# Remodelling a Nanobody Paratope on a RuvC Family Protein

The target was a crossover junction endodeoxyribonuclease RuvC family protein from *Moraxella catarrhalis*, of which the chain used here may be a single domain. RuvC enzymes are best known for cutting Holliday junctions, the four-way DNA intermediates of recombination. The site posed a mixed chemical problem. Strands and helices presented threonine, glutamine and histidine side chains, with hydrophobic patches scattered between them. A binder therefore had to satisfy polar groups while still burying enough apolar surface.

No laboratory measurement was made: the structures were predicted, and each effect was judged from the computed confidence in the interface.

Target sequence: MSNQPVTIIGFDPSLRNWGYCIATYADNKLTFHQGGVIHSRSNTKQKQNLQDLLSATQLYSQLKQLMTTHKPDYIVAELPVGSQSSRAMVSYATCISLCSVLAFNDGIKTRPFINIPPQEVKKTVGKKNATKDEVIQWVAENYPDTKGWLDNLPKSKKEHICDAIVATHTAVY

Starting nanobody sequence: QVQLVESGGGLVQAGGSLRLSCAASGFTFKSYTMAWYRQAPGKEREWVAAINPVASYTKYADSVKGRFTISRDNAKNTVYLQMNSLKPEDTAVYYCYVDEGGGYWGQGTQVTVSA

Residues were numbered sequentially along each chain, not by an antibody scheme. In the starting model, the binder's Thr33 and Asn52 hydrogen-bonded to the target strand at Gln34 and His33, and its Asp99 to the target's Tyr20. The framework residues Tyr37, Trp47 and Lys59 hydrogen-bonded to the target around Gln65 to Lys71.

## S31W

The S31W change, in CDR1, was predicted to hurt binding. Ser31 had only grazed the target's Trp149, Asn152 and Leu153. The tryptophan variant gave no reliable placement, so its new contacts could not be read. A likely reason is size, since a large aromatic ring replaced one of the smallest side chains. The starting design was retained.

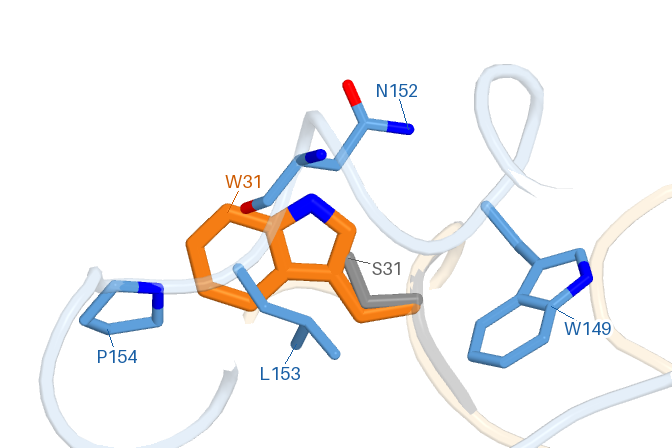
Close-up of S31W laid onto the earlier design's pose, with the old side chain in gray, the new one in orange and the target's Trp149, Asn152, Leu153 and Pro154 in blue. The close-ups each come from a single predicted structure, whose polar contacts are dashed; the text goes by what most predictions agree on, which may be fewer bonds.

## G101N

For the G101N variant, with its mutation in CDR3, binding to the target probably improved. Gly101 had lightly touched the target's Gln62; Asn101 reached Val37, His39 and Arg41 as well, though all these contacts were slight. The larger, polar side chain may have suited this mixed surface, but such weak contacts explain the gain only in part. Asn101 was carried forward.

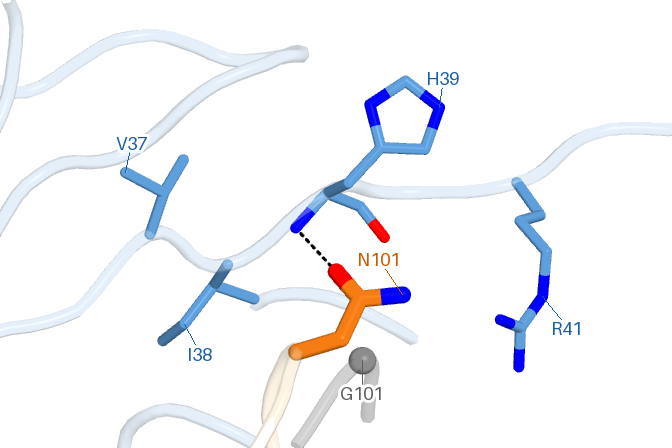
Close-up of G101N, with the target's Val37, Ile38, His39 and Arg41 drawn.

## T33I

For the binder in complex with the target, T33I in CDR1 was predicted to be a strongly affinity-reducing change. Thr33 had hydrogen-bonded to the target's Gln34 and packed against Gln34 and His70. With isoleucine, the model settled on no dependable arrangement. Isoleucine lacks a hydroxyl, so its side chain could not replace the hydrogen bond, which probably mattered in this context. Thr33 stayed.

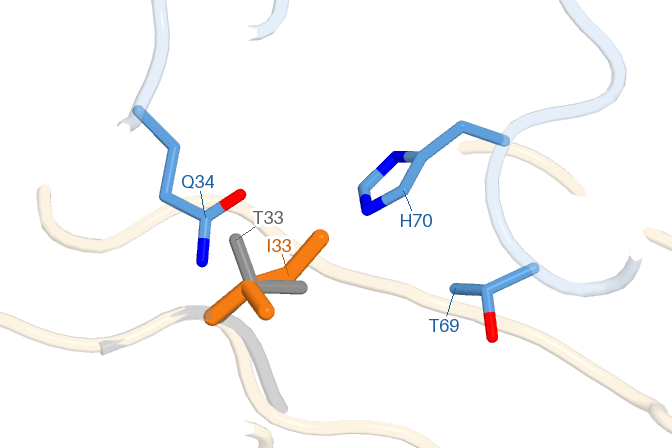
Close-up of T33I, with the target's Gln34, Thr69 and His70 drawn.

## N52V

So, N52V in CDR2 versus the best design so far: the variant was predicted to bind much more weakly. The side chain of Asn52 had hydrogen-bonded to the backbone of the target's His33 and packed against that residue. No trustworthy pose emerged for Val52. Valine offers neither a hydrogen-bonding group nor an aromatic face, which may be why it could not compensate. Asn52 was kept.

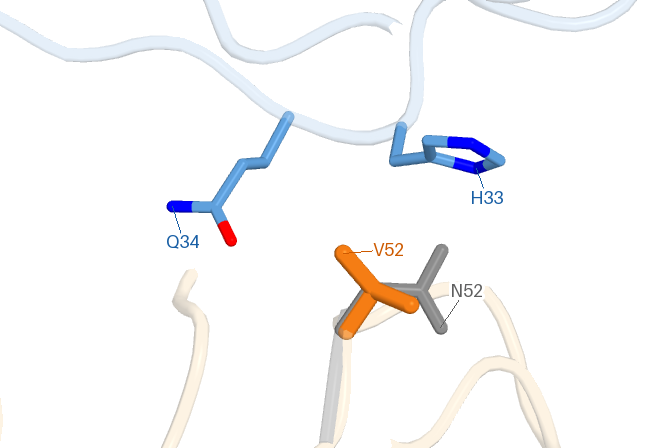
Close-up of N52V laid onto the earlier design's pose, with the target's His33 and Gln34 drawn.

## S31F, T33Y and G102I

Honestly, the S31F, T33Y and G102I mutant looked like a large step backward in predicted binding. Ser31 had packed on the target's Leu153, Thr33 had held Gln34 and lain against His70, and Gly102 in CDR3 had only brushed Gln62. The variant's interface was too uncertain to interpret. All three mutations added bulk, a plausible shared problem, but the fault could not be assigned to any one. None was retained.

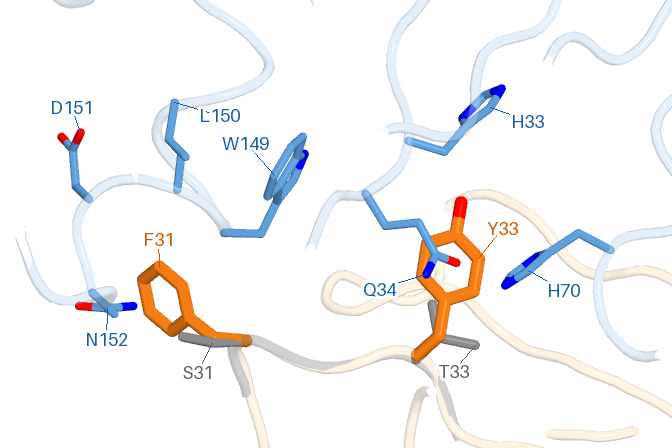
Close-up of S31F and T33Y laid onto the earlier design's pose, with the target's His33, Gln34, His70, Trp149, Leu150, Asp151 and Asn152 drawn.

## Y104F

For binding to the target, Y104F in CDR3 was predicted to be neutral. Neither Tyr104 nor Phe104 held a lasting contact with the target. The mutation removed only a hydroxyl, and that group apparently had no partner across the interface to lose. The best design so far kept its tyrosine.

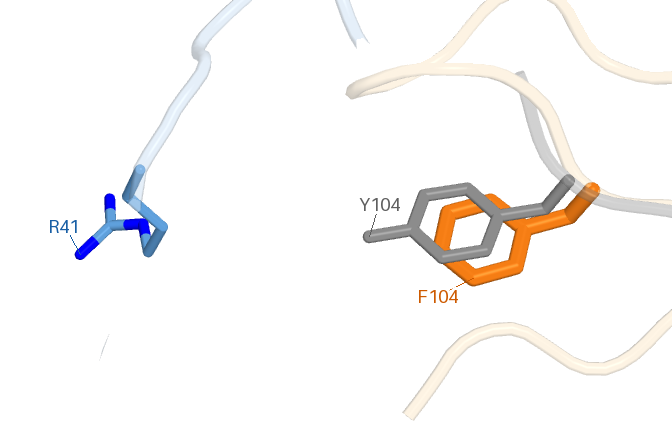
Close-up of Y104F, with the target's Arg41 drawn.

## P53L

The P53L change, in CDR2, was predicted to hurt binding badly. Pro53 had packed on the target's Gln34 and Trp149, whereas the position of Leu53 could not be modelled with confidence. Both side chains are apolar, so a loss of hydrophobic character does not account for the result, and the contacts do not supply another reason. Pro53 remained.

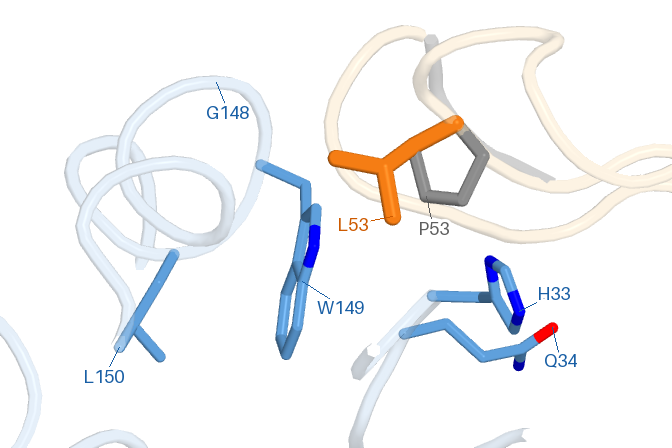
Close-up of P53L laid onto the earlier design's pose, with the target's His33, Gln34, Gly148, Trp149 and Leu150 drawn.

## A50R, V54L and Y57F

For the A50R, V54L and Y57F variant, all in CDR2, binding to the target probably deteriorated sharply. Ala50 had lain near the target's Thr69, Val54 against Gly148, and Tyr57 against Thr24 and His33 with a hydrogen bond to Thr7. The new interface was not resolved reliably. A50R introduced a large positive charge and Y57F removed a hydrogen-bonding hydroxyl; either could have contributed, but the mutations were not separated. All three were dropped.

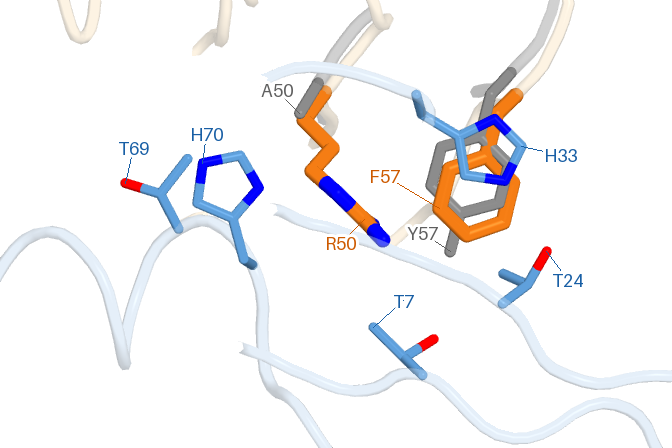
Close-up of Y57F and A50R, with the target's Thr7, Thr24, His33, Thr69 and His70 drawn.

## S31Y

For the binder in complex with the target, S31Y was predicted to be a strongly affinity-reducing change. Ser31 had packed on the target's Leu153, and no firm pose was obtained for Tyr31. As with tryptophan here, the size of the aromatic side chain is the likeliest difficulty; a hydroxyl on the ring did not rescue it. Ser31 was retained.

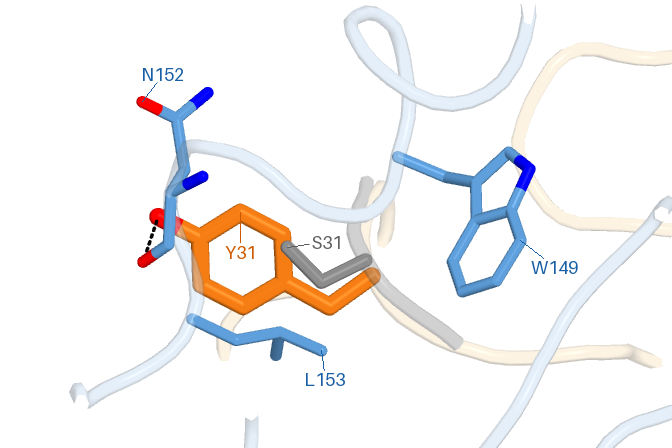
Close-up of S31Y, with the target's Trp149, Asn152 and Leu153 drawn.

## D99E

So, D99E in CDR3 versus the best design so far: the variant was predicted to bind much more tightly. Asp99 had hydrogen-bonded to the target's Tyr20, Gln34 and His70. Glu99 kept all three partners and also packed on Tyr20, Leu66 and His70, although the binder's Thr33 no longer packed on His70. Glutamate preserves the negative charge on a longer side chain, which probably allowed the extra packing. Glu99 joined Asn101 in the best design so far.

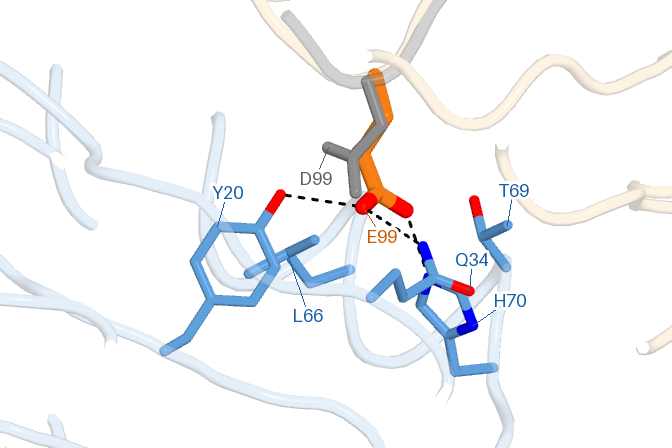
Close-up of D99E, with the target's Tyr20, Gln34, Leu66, Thr69 and His70 drawn.

## S31Y in the Glu99 background

Honestly, the S31Y mutant, now tested alongside Glu99, looked like a step backward in predicted binding. This time the model was readable. Ser31 had lightly touched the target's Trp149, Asn152 and Leu153, while Tyr31 packed on Asn152 and Leu153. Elsewhere, however, the binder's Tyr32 lost its hydrogen bond to Lys157 and Pro53 its packing on Gln34. The bulkier residue may have gained local contact at its neighbours' expense. Ser31 stayed.

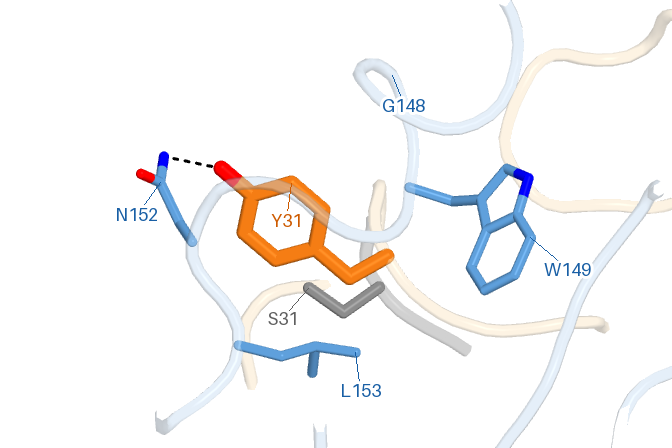
Close-up of S31Y, with the target's Gly148, Trp149, Asn152 and Leu153 drawn.

## T33I, N52Y and G103F

For binding to the target, T33I, N52Y and G103F together were predicted to be beneficial. Thr33 had hydrogen-bonded to the target's Gln34 and Asn52 to the His33 backbone, while Gly103 had no stable contact. In a shifted pose, Ile33 packed on Ile22, Gln34 and His70, and its backbone hydrogen-bonded to Gln34. Tyr52 packed on Ile22, Thr24 and His33, and Phe103 on Ile38, Gln62, Gln65 and Leu66. Tyr32 lost its bond to Lys157, and Pro53 its packing on Gln34 and Trp149. Added apolar and aromatic surface probably outweighed these losses, but the credit belongs to the set. All three were carried forward.

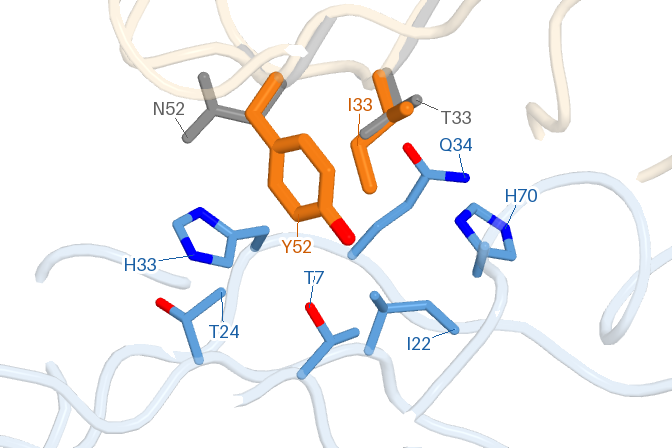
Close-up of T33I and N52Y, the old binder laid onto the new pose, with the target's Thr7, Ile22, Thr24, His33, Gln34 and His70 drawn.

## Y52F and F103L

The Y52F and F103L change was predicted to hurt binding severely. Tyr52 had packed on the target's Ile22, Thr24 and His33, and Phe103 on Ile38, Gln62, Gln65 and Leu66. Neither replacement could be placed confidently. F103L sacrificed an aromatic ring and Y52F a hydroxyl, but the pair does not reveal which loss mattered. Tyr52 and Phe103 remained.

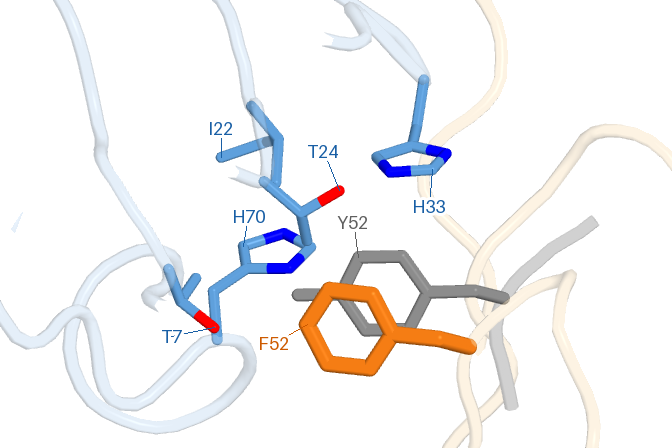
Close-up of Y52F, with the target's Thr7, Ile22, Thr24, His33 and His70 drawn.

## A55G and S56N

For the A55G and S56N variant, binding to the target probably improved. Neither CDR2 position had a steady contact with the target before or after mutation. The visible change was next door, where the binder's Val54 now packed on Thr31 and His33. An indirect effect through the loop is therefore plausible, though it cannot be divided between the two mutations. Gly55 and Asn56 were both adopted.

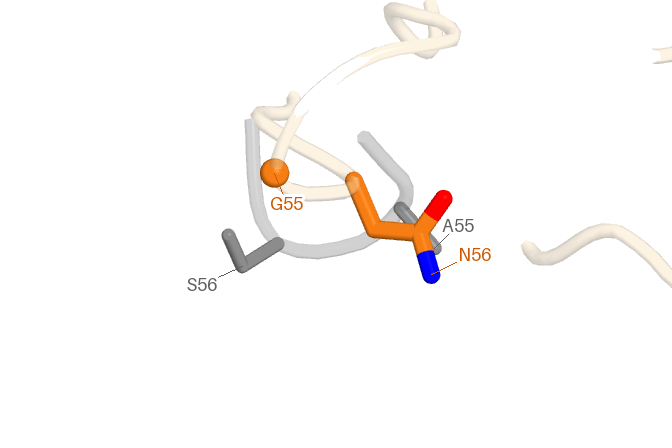
Close-up of A55G and S56N, the old binder laid onto the new pose, with no target residue close enough to be drawn.

## N101D

For the binder in complex with the target, N101D was predicted to be an affinity-neutral change. By this stage Asn101 packed on the target's Leu153 and Lys157 and hydrogen-bonded to Lys157. Asp101 kept the packing and formed a salt bridge with the same lysine. The polar interaction already present may have served about as well as the charged one. Asn101 was kept.

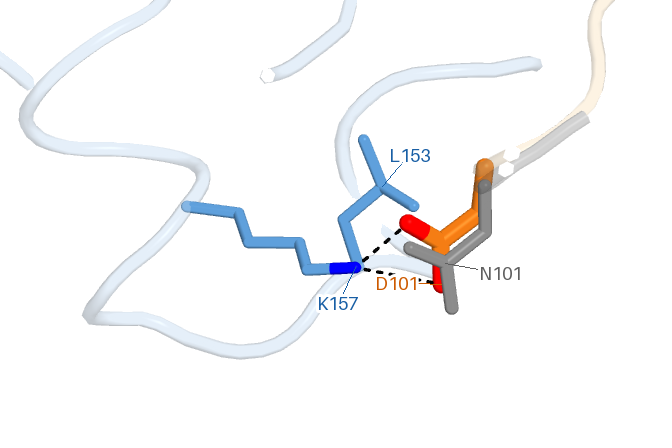
Close-up of N101D, with the target's Leu153 and Lys157 drawn.

## Y52H

So, Y52H versus the best design so far: the variant was predicted to bind much more weakly. Tyr52 had packed on the target's Thr24 and His33, while His52 made only glancing contact with Thr7, Thr24 and His33. The binder's Ser31 also lost its hydrogen bond to the Gly148 backbone, and Val54 its packing on Thr31 and His33. Histidine's smaller, more polar ring probably filled the space less well. Tyr52 was retained.

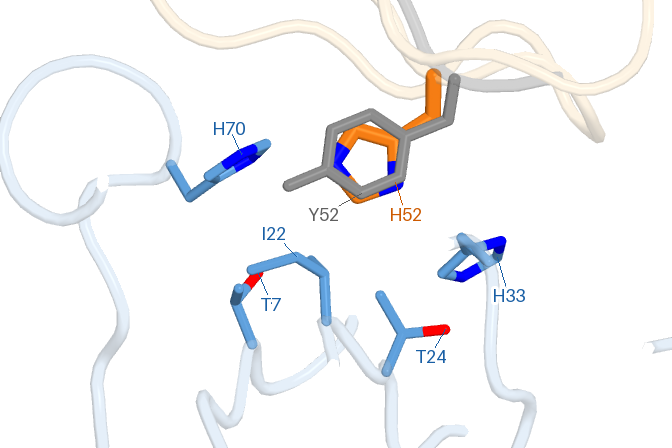
Close-up of Y52H, with the target's Thr7, Ile22, Thr24, His33 and His70 drawn.

## The final design

The overall best was the design carrying T33I, N52Y, A55G, S56N, D99E, G101N and G103F. It was predicted to bind far better than the starting nanobody, with a confidently modelled interface.

Final nanobody sequence: QVQLVESGGGLVQAGGSLRLSCAASGFTFKSYIMAWYRQAPGKEREWVAAIYPVGNYTKYADSVKGRFTISRDNAKNTVYLQMNSLKPEDTAVYYCYVEENGFYWGQGTQVTVSA

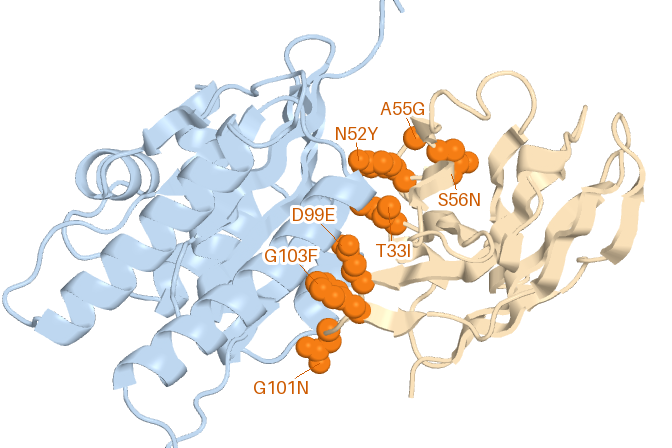
The whole final complex, with the target in pale blue, the binder in pale orange and the side chains that differ from the start as orange spheres.

## What this target wants from a binder

The predictions favor a binder that lines the target's central strand and neighbouring helix with apolar and aromatic surface, while keeping a few well-placed polar groups. Position 99 gave the clearest single lesson: a glutamate, longer than aspartate but equally charged, suited the surroundings of His70 and Gln34. Position 52 favored tyrosine against Thr24 and His33. Histidine was much poorer there and valine failed in place of the original asparagine, while phenylalanine was tried only alongside F103L.

Position 103 appeared to want a large aromatic residue against Ile38, Gln62, Gln65 and Leu66, although neither its gain nor its replacement by leucine was tested alone. Position 33 depended on context: isoleucine was harmful by itself in an early design, yet acceptable beside Tyr52, Phe103 and Glu99. Position 101 favored a polar side chain near Lys157, with asparagine and aspartate predicted to be equivalent.

Position 31 should stay small. Tryptophan and tyrosine were both unfavorable there, and phenylalanine appeared only in a losing combination. Proline at 53 should also be kept, since leucine was much worse. Tyr37, Trp47 and Lys59 supplied framework and CDR2 hydrogen bonds throughout and are best preserved, though none was tested by mutation. Finally, residues without target contact need not be irrelevant: Y104F changed nothing, but A55G and S56N together accompanied better packing by Val54.